# A nanobody against a fungal GSKIP domain-containing protein

The starting design is a 114-residue nanobody that sits against the strands of a GSKIP domain-containing protein from Fomitopsidaceae (the sequence may be just one domain). Every structure and every effect on binding described here is predicted by computation, not measured.

Target: MDCQQTVAPSSSVSGSPHSLPDAFPGGELLNALKEHSFGISHYGILRTSPHEAKARVVLLEENVVTVLLTTDGYSIADGDECRGGTFESLEDLLAAVSPRFVESRQQSLIAKLQLLAESEDRQKEI

Starting nanobody: QVQLQESGGGLVQAGGSLRLSCAASGSVSSFRIIGWYRQAPGKQREFVAISTRKGSDYAGSVKGRFTISRDNAKNTVYLQMNSLEPEDTAVYYCNVLLGGEQYWGQGTQVTVSA

Numbering is sequential along each chain and follows no antibody scheme. Binder I33, Y37, I50 and L97 gather around target H42. In the binder's CDR2 loop, R53 and D57 form salt bridges with target E62 and R56, respectively, while CDR3 reaches target S37 and Y43. Each variant is built on, and compared with, the best design so far, called the baseline.

## The loops around target H42, E62 and S37

What happens with I33→S and G35→D in CDR1?

Prediction: Computed binding goes down, and the baseline stays. Binder I33 rests against target H42, which G35 only grazes, and the variant has no reliable placement. Serine offers less nonpolar surface and aspartate adds charge where there was no side chain, so either could be responsible.

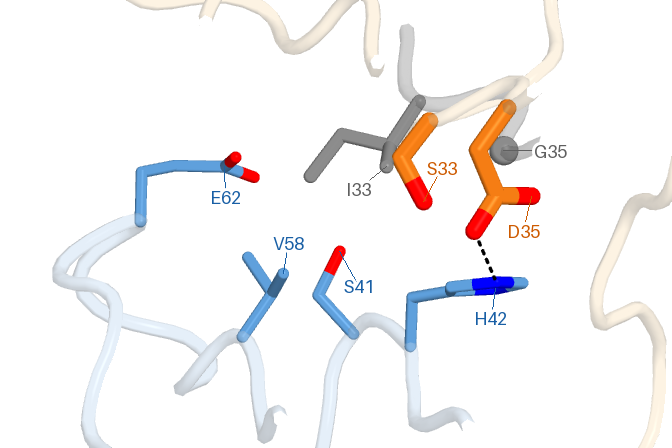
I33→S and G35→D with target S41, H42, V58 and E62, showing old side chains in gray, new ones in orange and target residues in blue. Dashes in these pictures mark polar contacts in a single prediction; a bond that most other predictions lack is treated as absent in the text.

How does R53→P in CDR2 fare?

Prediction: The variant ranks about level and is not kept. Binder R53 has a salt bridge and a backbone hydrogen bond to target E62, whereas proline retains only the packing. Binder R32 gains a salt bridge to E62, which may make up the difference.

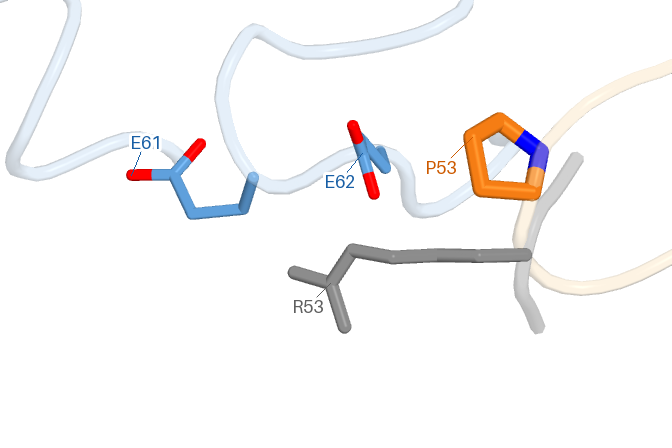
R53→P with target E61 and E62.

What do I33→L in CDR1 and V96→N in CDR3 do together?

Prediction: They bring a large predicted loss and are dropped. Binder I33 packs against target H42 and V96 skims it, but no dependable pose emerges after the change. Leucine branches differently from isoleucine, and a polar asparagine may unsettle the base of CDR3; the effects cannot be separated.

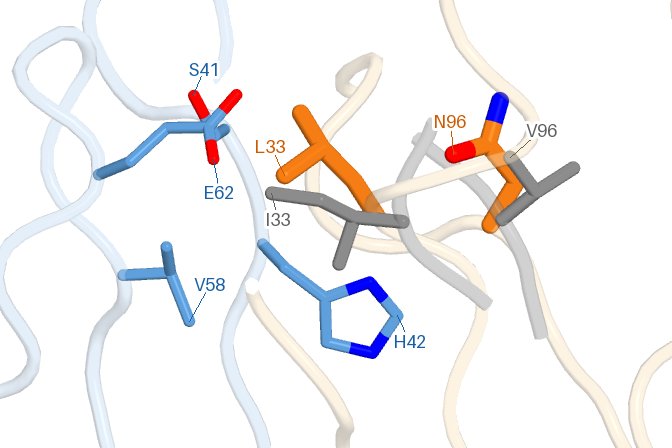
I33→L and V96→N, overlaid on the earlier pose, with target S41, H42, V58 and E62.

What about L97→I with G100→Y in CDR3?

Prediction: This pair is predicted to bind far worse and is set aside. In the baseline, binder L97 lies against target S37, I40 and H42, and the G100 backbone hydrogen-bonds to S37. The variant's position is uncertain. Replacing a flexible glycine with a large ring is the more drastic change, though isoleucine may contribute.

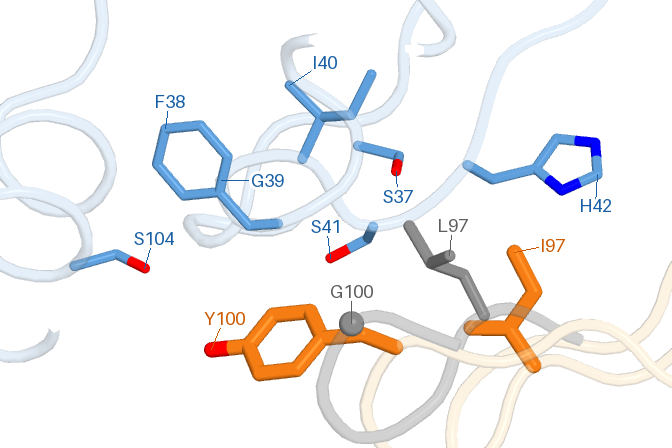
L97→I and G100→Y with target S37 through H42 and S104.

## The target's Y43 strand and the CDR2 side

What follows from V28→I in CDR1 and L97→T in CDR3?

Prediction: Computed binding goes up, and both substitutions enter the baseline. Binder position 28 has no lasting target contact before or after. T97 gives up leucine's packing on target S37 and I40, keeps H42, and adds packing on Y43 and a hydrogen bond to its backbone. Binder E101 also reaches target K34. A small hydroxyl side chain plausibly suits this exposed backbone, although neither substitution is tested alone.

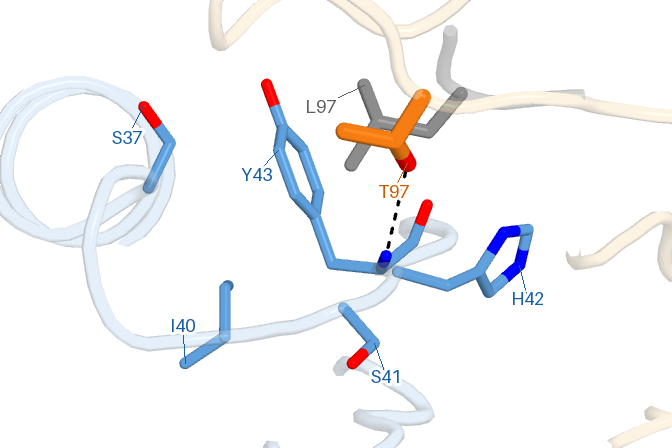
L97→T with target S37, I40, S41, H42 and Y43.

How does T52→N in CDR2 compare?

Prediction: It ranks lower, so threonine stays. Binder T52 packs against and hydrogen-bonds to target E62, while asparagine makes only a bond to that residue's backbone. The pose shifts, parting binder T97 from target Y43 and binder Y37 from target L46. The compact threonine seems to help seat the wider interface.

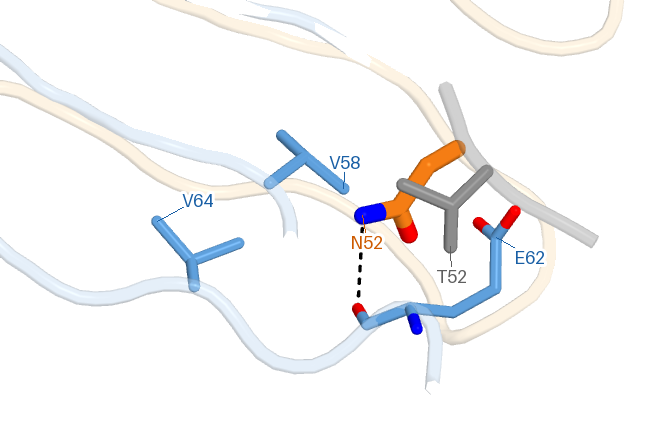
T52→N with target V58, E62 and V64.

What is the effect of N95→L at the base of CDR3?

Prediction: The variant is far inferior by the score and is discarded. Binder N95 packs against target H42 and hydrogen-bonds to it; with leucine, the binder finds no clear placement. Leucine is similar in size but cannot form side-chain hydrogen bonds, suggesting that the polar amide matters.

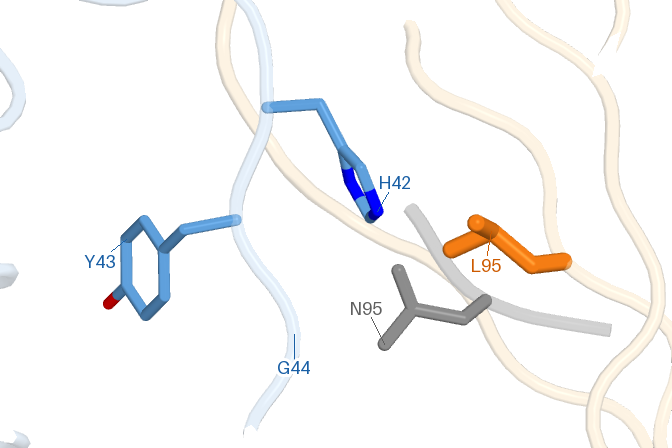
N95→L with target H42, Y43 and G44.

What comes of G35→Y in CDR1 with V96→H in CDR3?

Prediction: Computed binding drops sharply, leaving the baseline unchanged. Both original binder residues sit at the fringe of contact with target H42, and the variant cannot be placed with confidence. A light contact need not mean spare room: the new rings may crowd H42 or the nanobody's own fold.

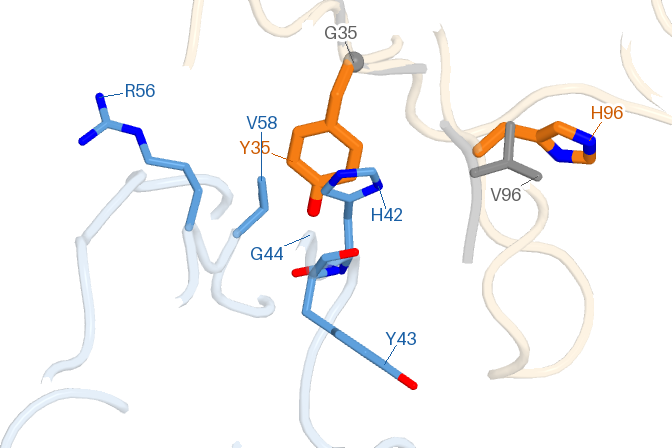
G35→Y and V96→H, overlaid on the earlier pose, with target H42, Y43, G44, R56 and V58.

Where do F31→N in CDR1 and D57→E in CDR2 lead?

Prediction: They give a predicted gain and are both carried forward. Neither residue at binder position 31 holds a steady contact. E57 keeps aspartate's packing on target V64 but loses the salt bridge to R56, while the binder's I33 backbone gains a hydrogen bond to target H42. These contacts do not clearly explain the gain or which substitution supplies it.

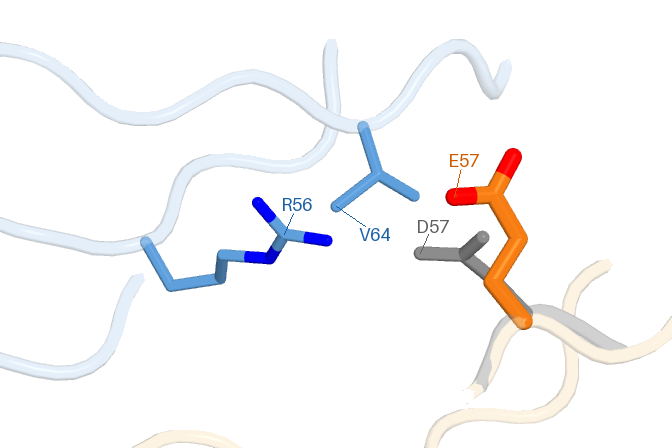
D57→E with target R56 and V64.

## Where CDR2 and CDR3 meet the target

What happens with R53→H in CDR2 and Q102→F in CDR3?

Prediction: The pair ranks much lower and is not adopted. Binder R53 forms a salt bridge with target E62, though it also lies near the like-charged target R100. Binder Q102 packs on target Y43 and I45 and hydrogen-bonds to the I45 backbone, which a phenylalanine side chain cannot do. No trustworthy pose remains. Since proline was tolerated at 53 in an earlier baseline, suspicion leans toward position 102.

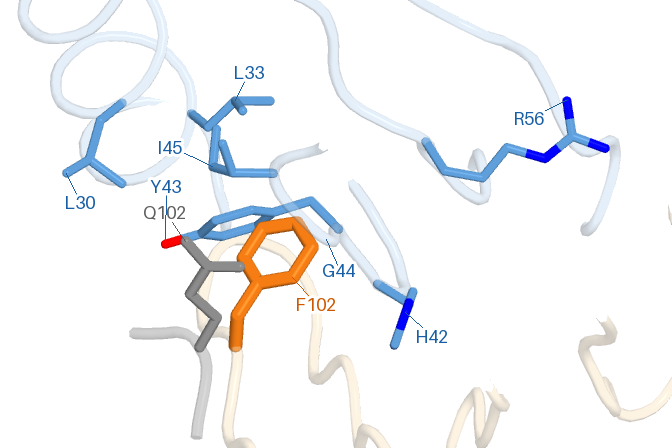
Q102→F, overlaid on the earlier pose, with target L30, L33, H42 through I45 and R56.

And R53→A with Q102→Y?

Prediction: Again the predicted loss is large, and the baseline holds. The binder has no settled pose in which to trace its former contacts with target E62, Y43 and I45. Tyrosine's hydroxyl may be poorly placed to replace the glutamine amide, but both ring substitutions at 102 come with a change at 53, so the cause stays open.

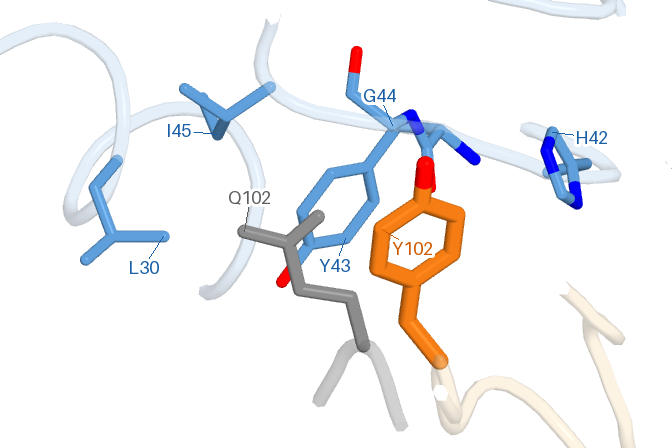
Q102→Y, overlaid on the earlier pose, with target L30 and H42 through I45.

How do I50→T in CDR2 and G99→Y in CDR3 fare?

Prediction: The variant is predicted to bind much worse and is dropped. Binder I50 presses on target H42 and G99 just brushes S37; afterward, the arrangement is unresolved. Threonine could thin the nonpolar cover over H42, and tyrosine could distort the CDR3 turn.

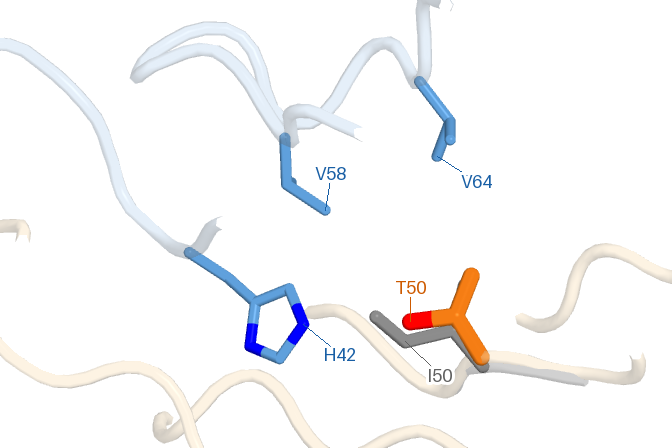
I50→T, overlaid on the earlier pose, with target H42, V58 and V64.

What do N95→E and G100→W do in CDR3?

Prediction: Computed binding falls steeply, and neither is kept. Binder N95 hydrogen-bonds to target H42 and the Y43 backbone, while the G100 backbone bonds to target S37 and Y43. The variant lacks a reliable pose. Charged glutamate cannot donate hydrogen bonds as asparagine does, and tryptophan may be too bulky for the turn.

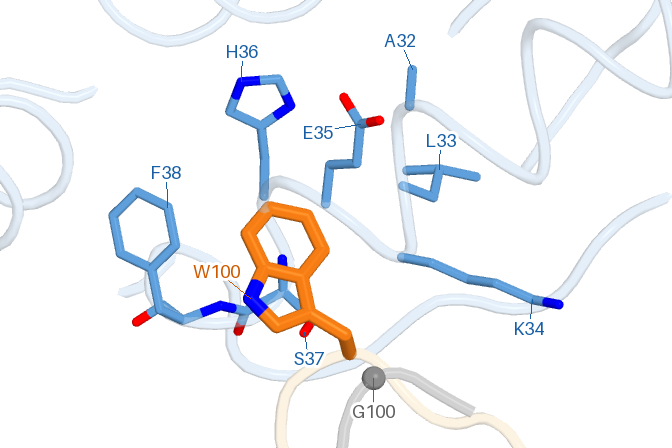
G100→W, overlaid on the earlier pose, with target A32 through F38.

## The surroundings of target H42

What results from I33→R with G35→T in CDR1?

Prediction: This variant is far inferior by the score, so the baseline stands. Binder I33 packs on target H42 and V58 and bonds to H42 through its backbone, with G35 lying close by. The new pair yields no convincing placement. Threonine may crowd the space glycine leaves, so this does not show whether a positive charge suits position 33.

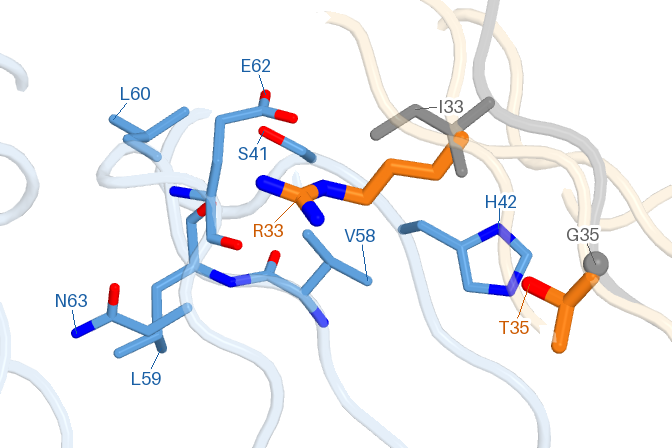
I33→R and G35→T, overlaid on the earlier pose, with target S41, H42, V58, L59, L60, E62 and N63.

How does N95→Y in CDR3 compare?

Prediction: It ranks far lower and is discarded. The amide that links binder N95 to target H42 and the Y43 backbone is gone, and the pose becomes uncertain. Taken with leucine and glutamate, tyrosine suggests that this site needs a small, neutral hydrogen-bonding group.

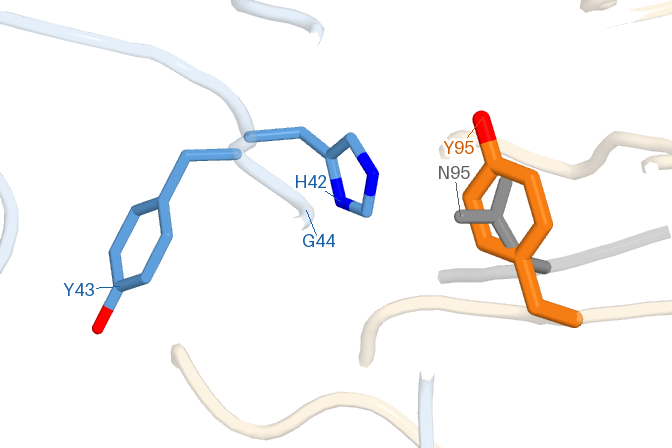
N95→Y with target H42, Y43 and G44.

What about G99→E and G100→D in CDR3?

Prediction: A large predicted loss leaves both glycines in place. Binder G99 grazes target S37 and the G100 backbone bonds to S37 and Y43, but the acidic variant has no dependable pose. Although target K34 offers an opposite charge nearby, the turn may depend on backbone shapes that glycine adopts most easily.

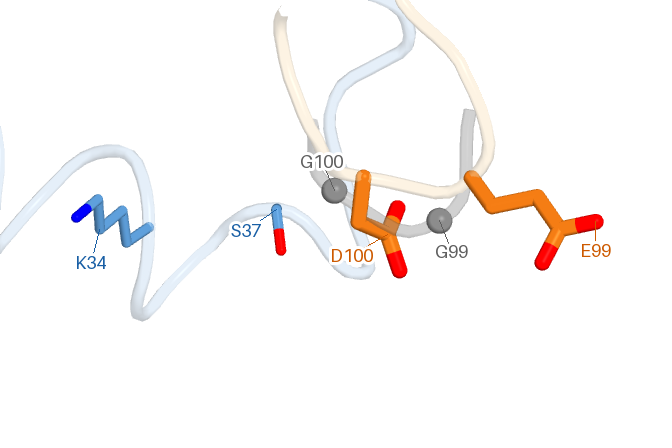
G99→E and G100→D with target K34 and S37.

What is the effect of G35→W in CDR1 with K54→R in CDR2?

Prediction: The pair is predicted to bind far worse and is set aside. Binder K54 packs on target E62 and hydrogen-bonds to N63 and the E61 backbone, while G35 hardly meets H42. The variant's placement is unclear. Arginine preserves the charge, so tryptophan's bulk is the likelier cause, in keeping with the other losses involving position 35.

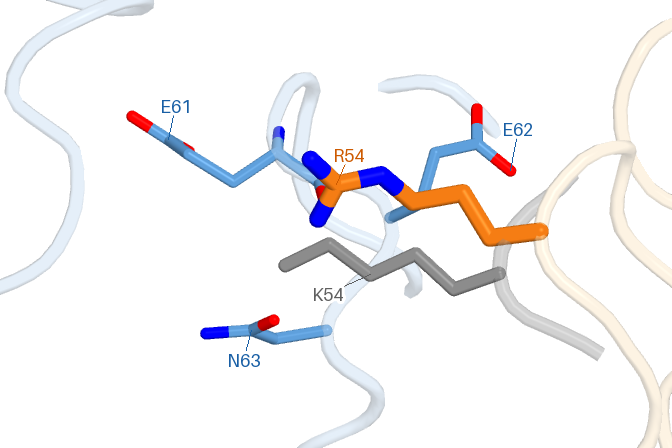
K54→R, overlaid on the earlier pose, with target E61, E62 and N63.

What does I33→K do in CDR1?

Prediction: Computed binding goes up, and lysine joins the baseline. Binder K33 keeps the packing on target V58 but trades isoleucine's H42 contacts for packing and a hydrogen bond with S41, plus a salt bridge to E62. Binder I50 now touches target V58 too, and the Q102 backbone bonds to target Y43. Lysine's chain probably supplies nonpolar contact while its tip reaches polar partners. Serine and leucine lack that charged tip, and arginine was tried only alongside G35→T.

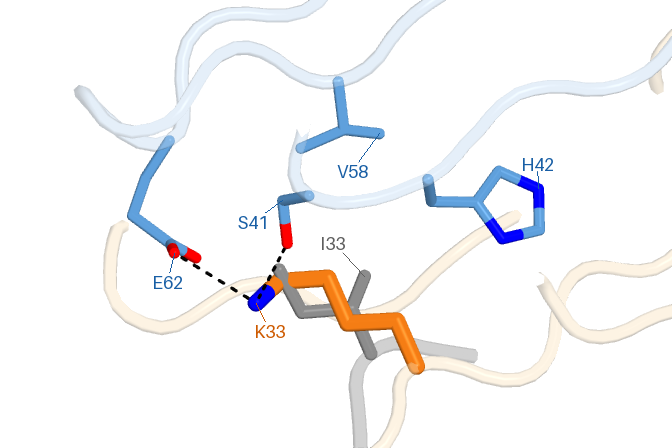
I33→K with target S41, H42, V58 and E62.

## The resulting interface

The best design carries V28→I, F31→N, I33→K, D57→E and L97→T. It is predicted to bind far better than the start, with moderate confidence in the modelled interface.

Final nanobody: QVQLQESGGGLVQAGGSLRLSCAASGSISSNRKIGWYRQAPGKQREFVAISTRKGSEYAGSVKGRFTISRDNAKNTVYLQMNSLEPEDTAVYYCNVTLGGEQYWGQGTQVTVSA

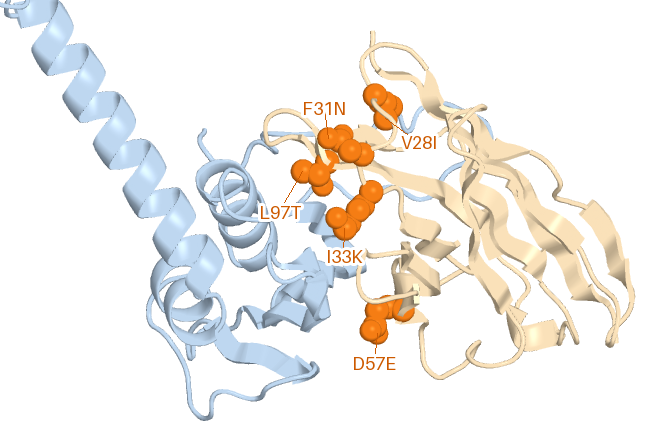
The whole final complex, with the target in pale blue, the binder in pale orange and side chains that differ from the start as orange spheres.

## What this target wants from a binder

The predictions favor polar partners along the target strand from S41 to L46. Binder N95 is the best-supported case, with a small amide bonding to target H42 and the Y43 backbone. A hydroxyl at binder 97 and a glutamine at 102 continue the bonding to the strand's backbone. Framework Y37 and R45 add hydrogen bonds, and nonpolar I50 covers target H42 and V58.

Around target E62, the predictions favor lysine at binder 33 and compact threonine at 52, with R53 and K54 alongside. Not every salt bridge appears essential: proline is tolerated at 53, and computed binding rises in the variant that loses the bridge to target R56.

The changes to avoid are leucine or tyrosine at binder 95 and asparagine at 52. Replacing the glycines at 35, 99 and 100 or V96, or putting a ring at 102, also accompanies predicted losses, though that evidence comes entirely from paired substitutions.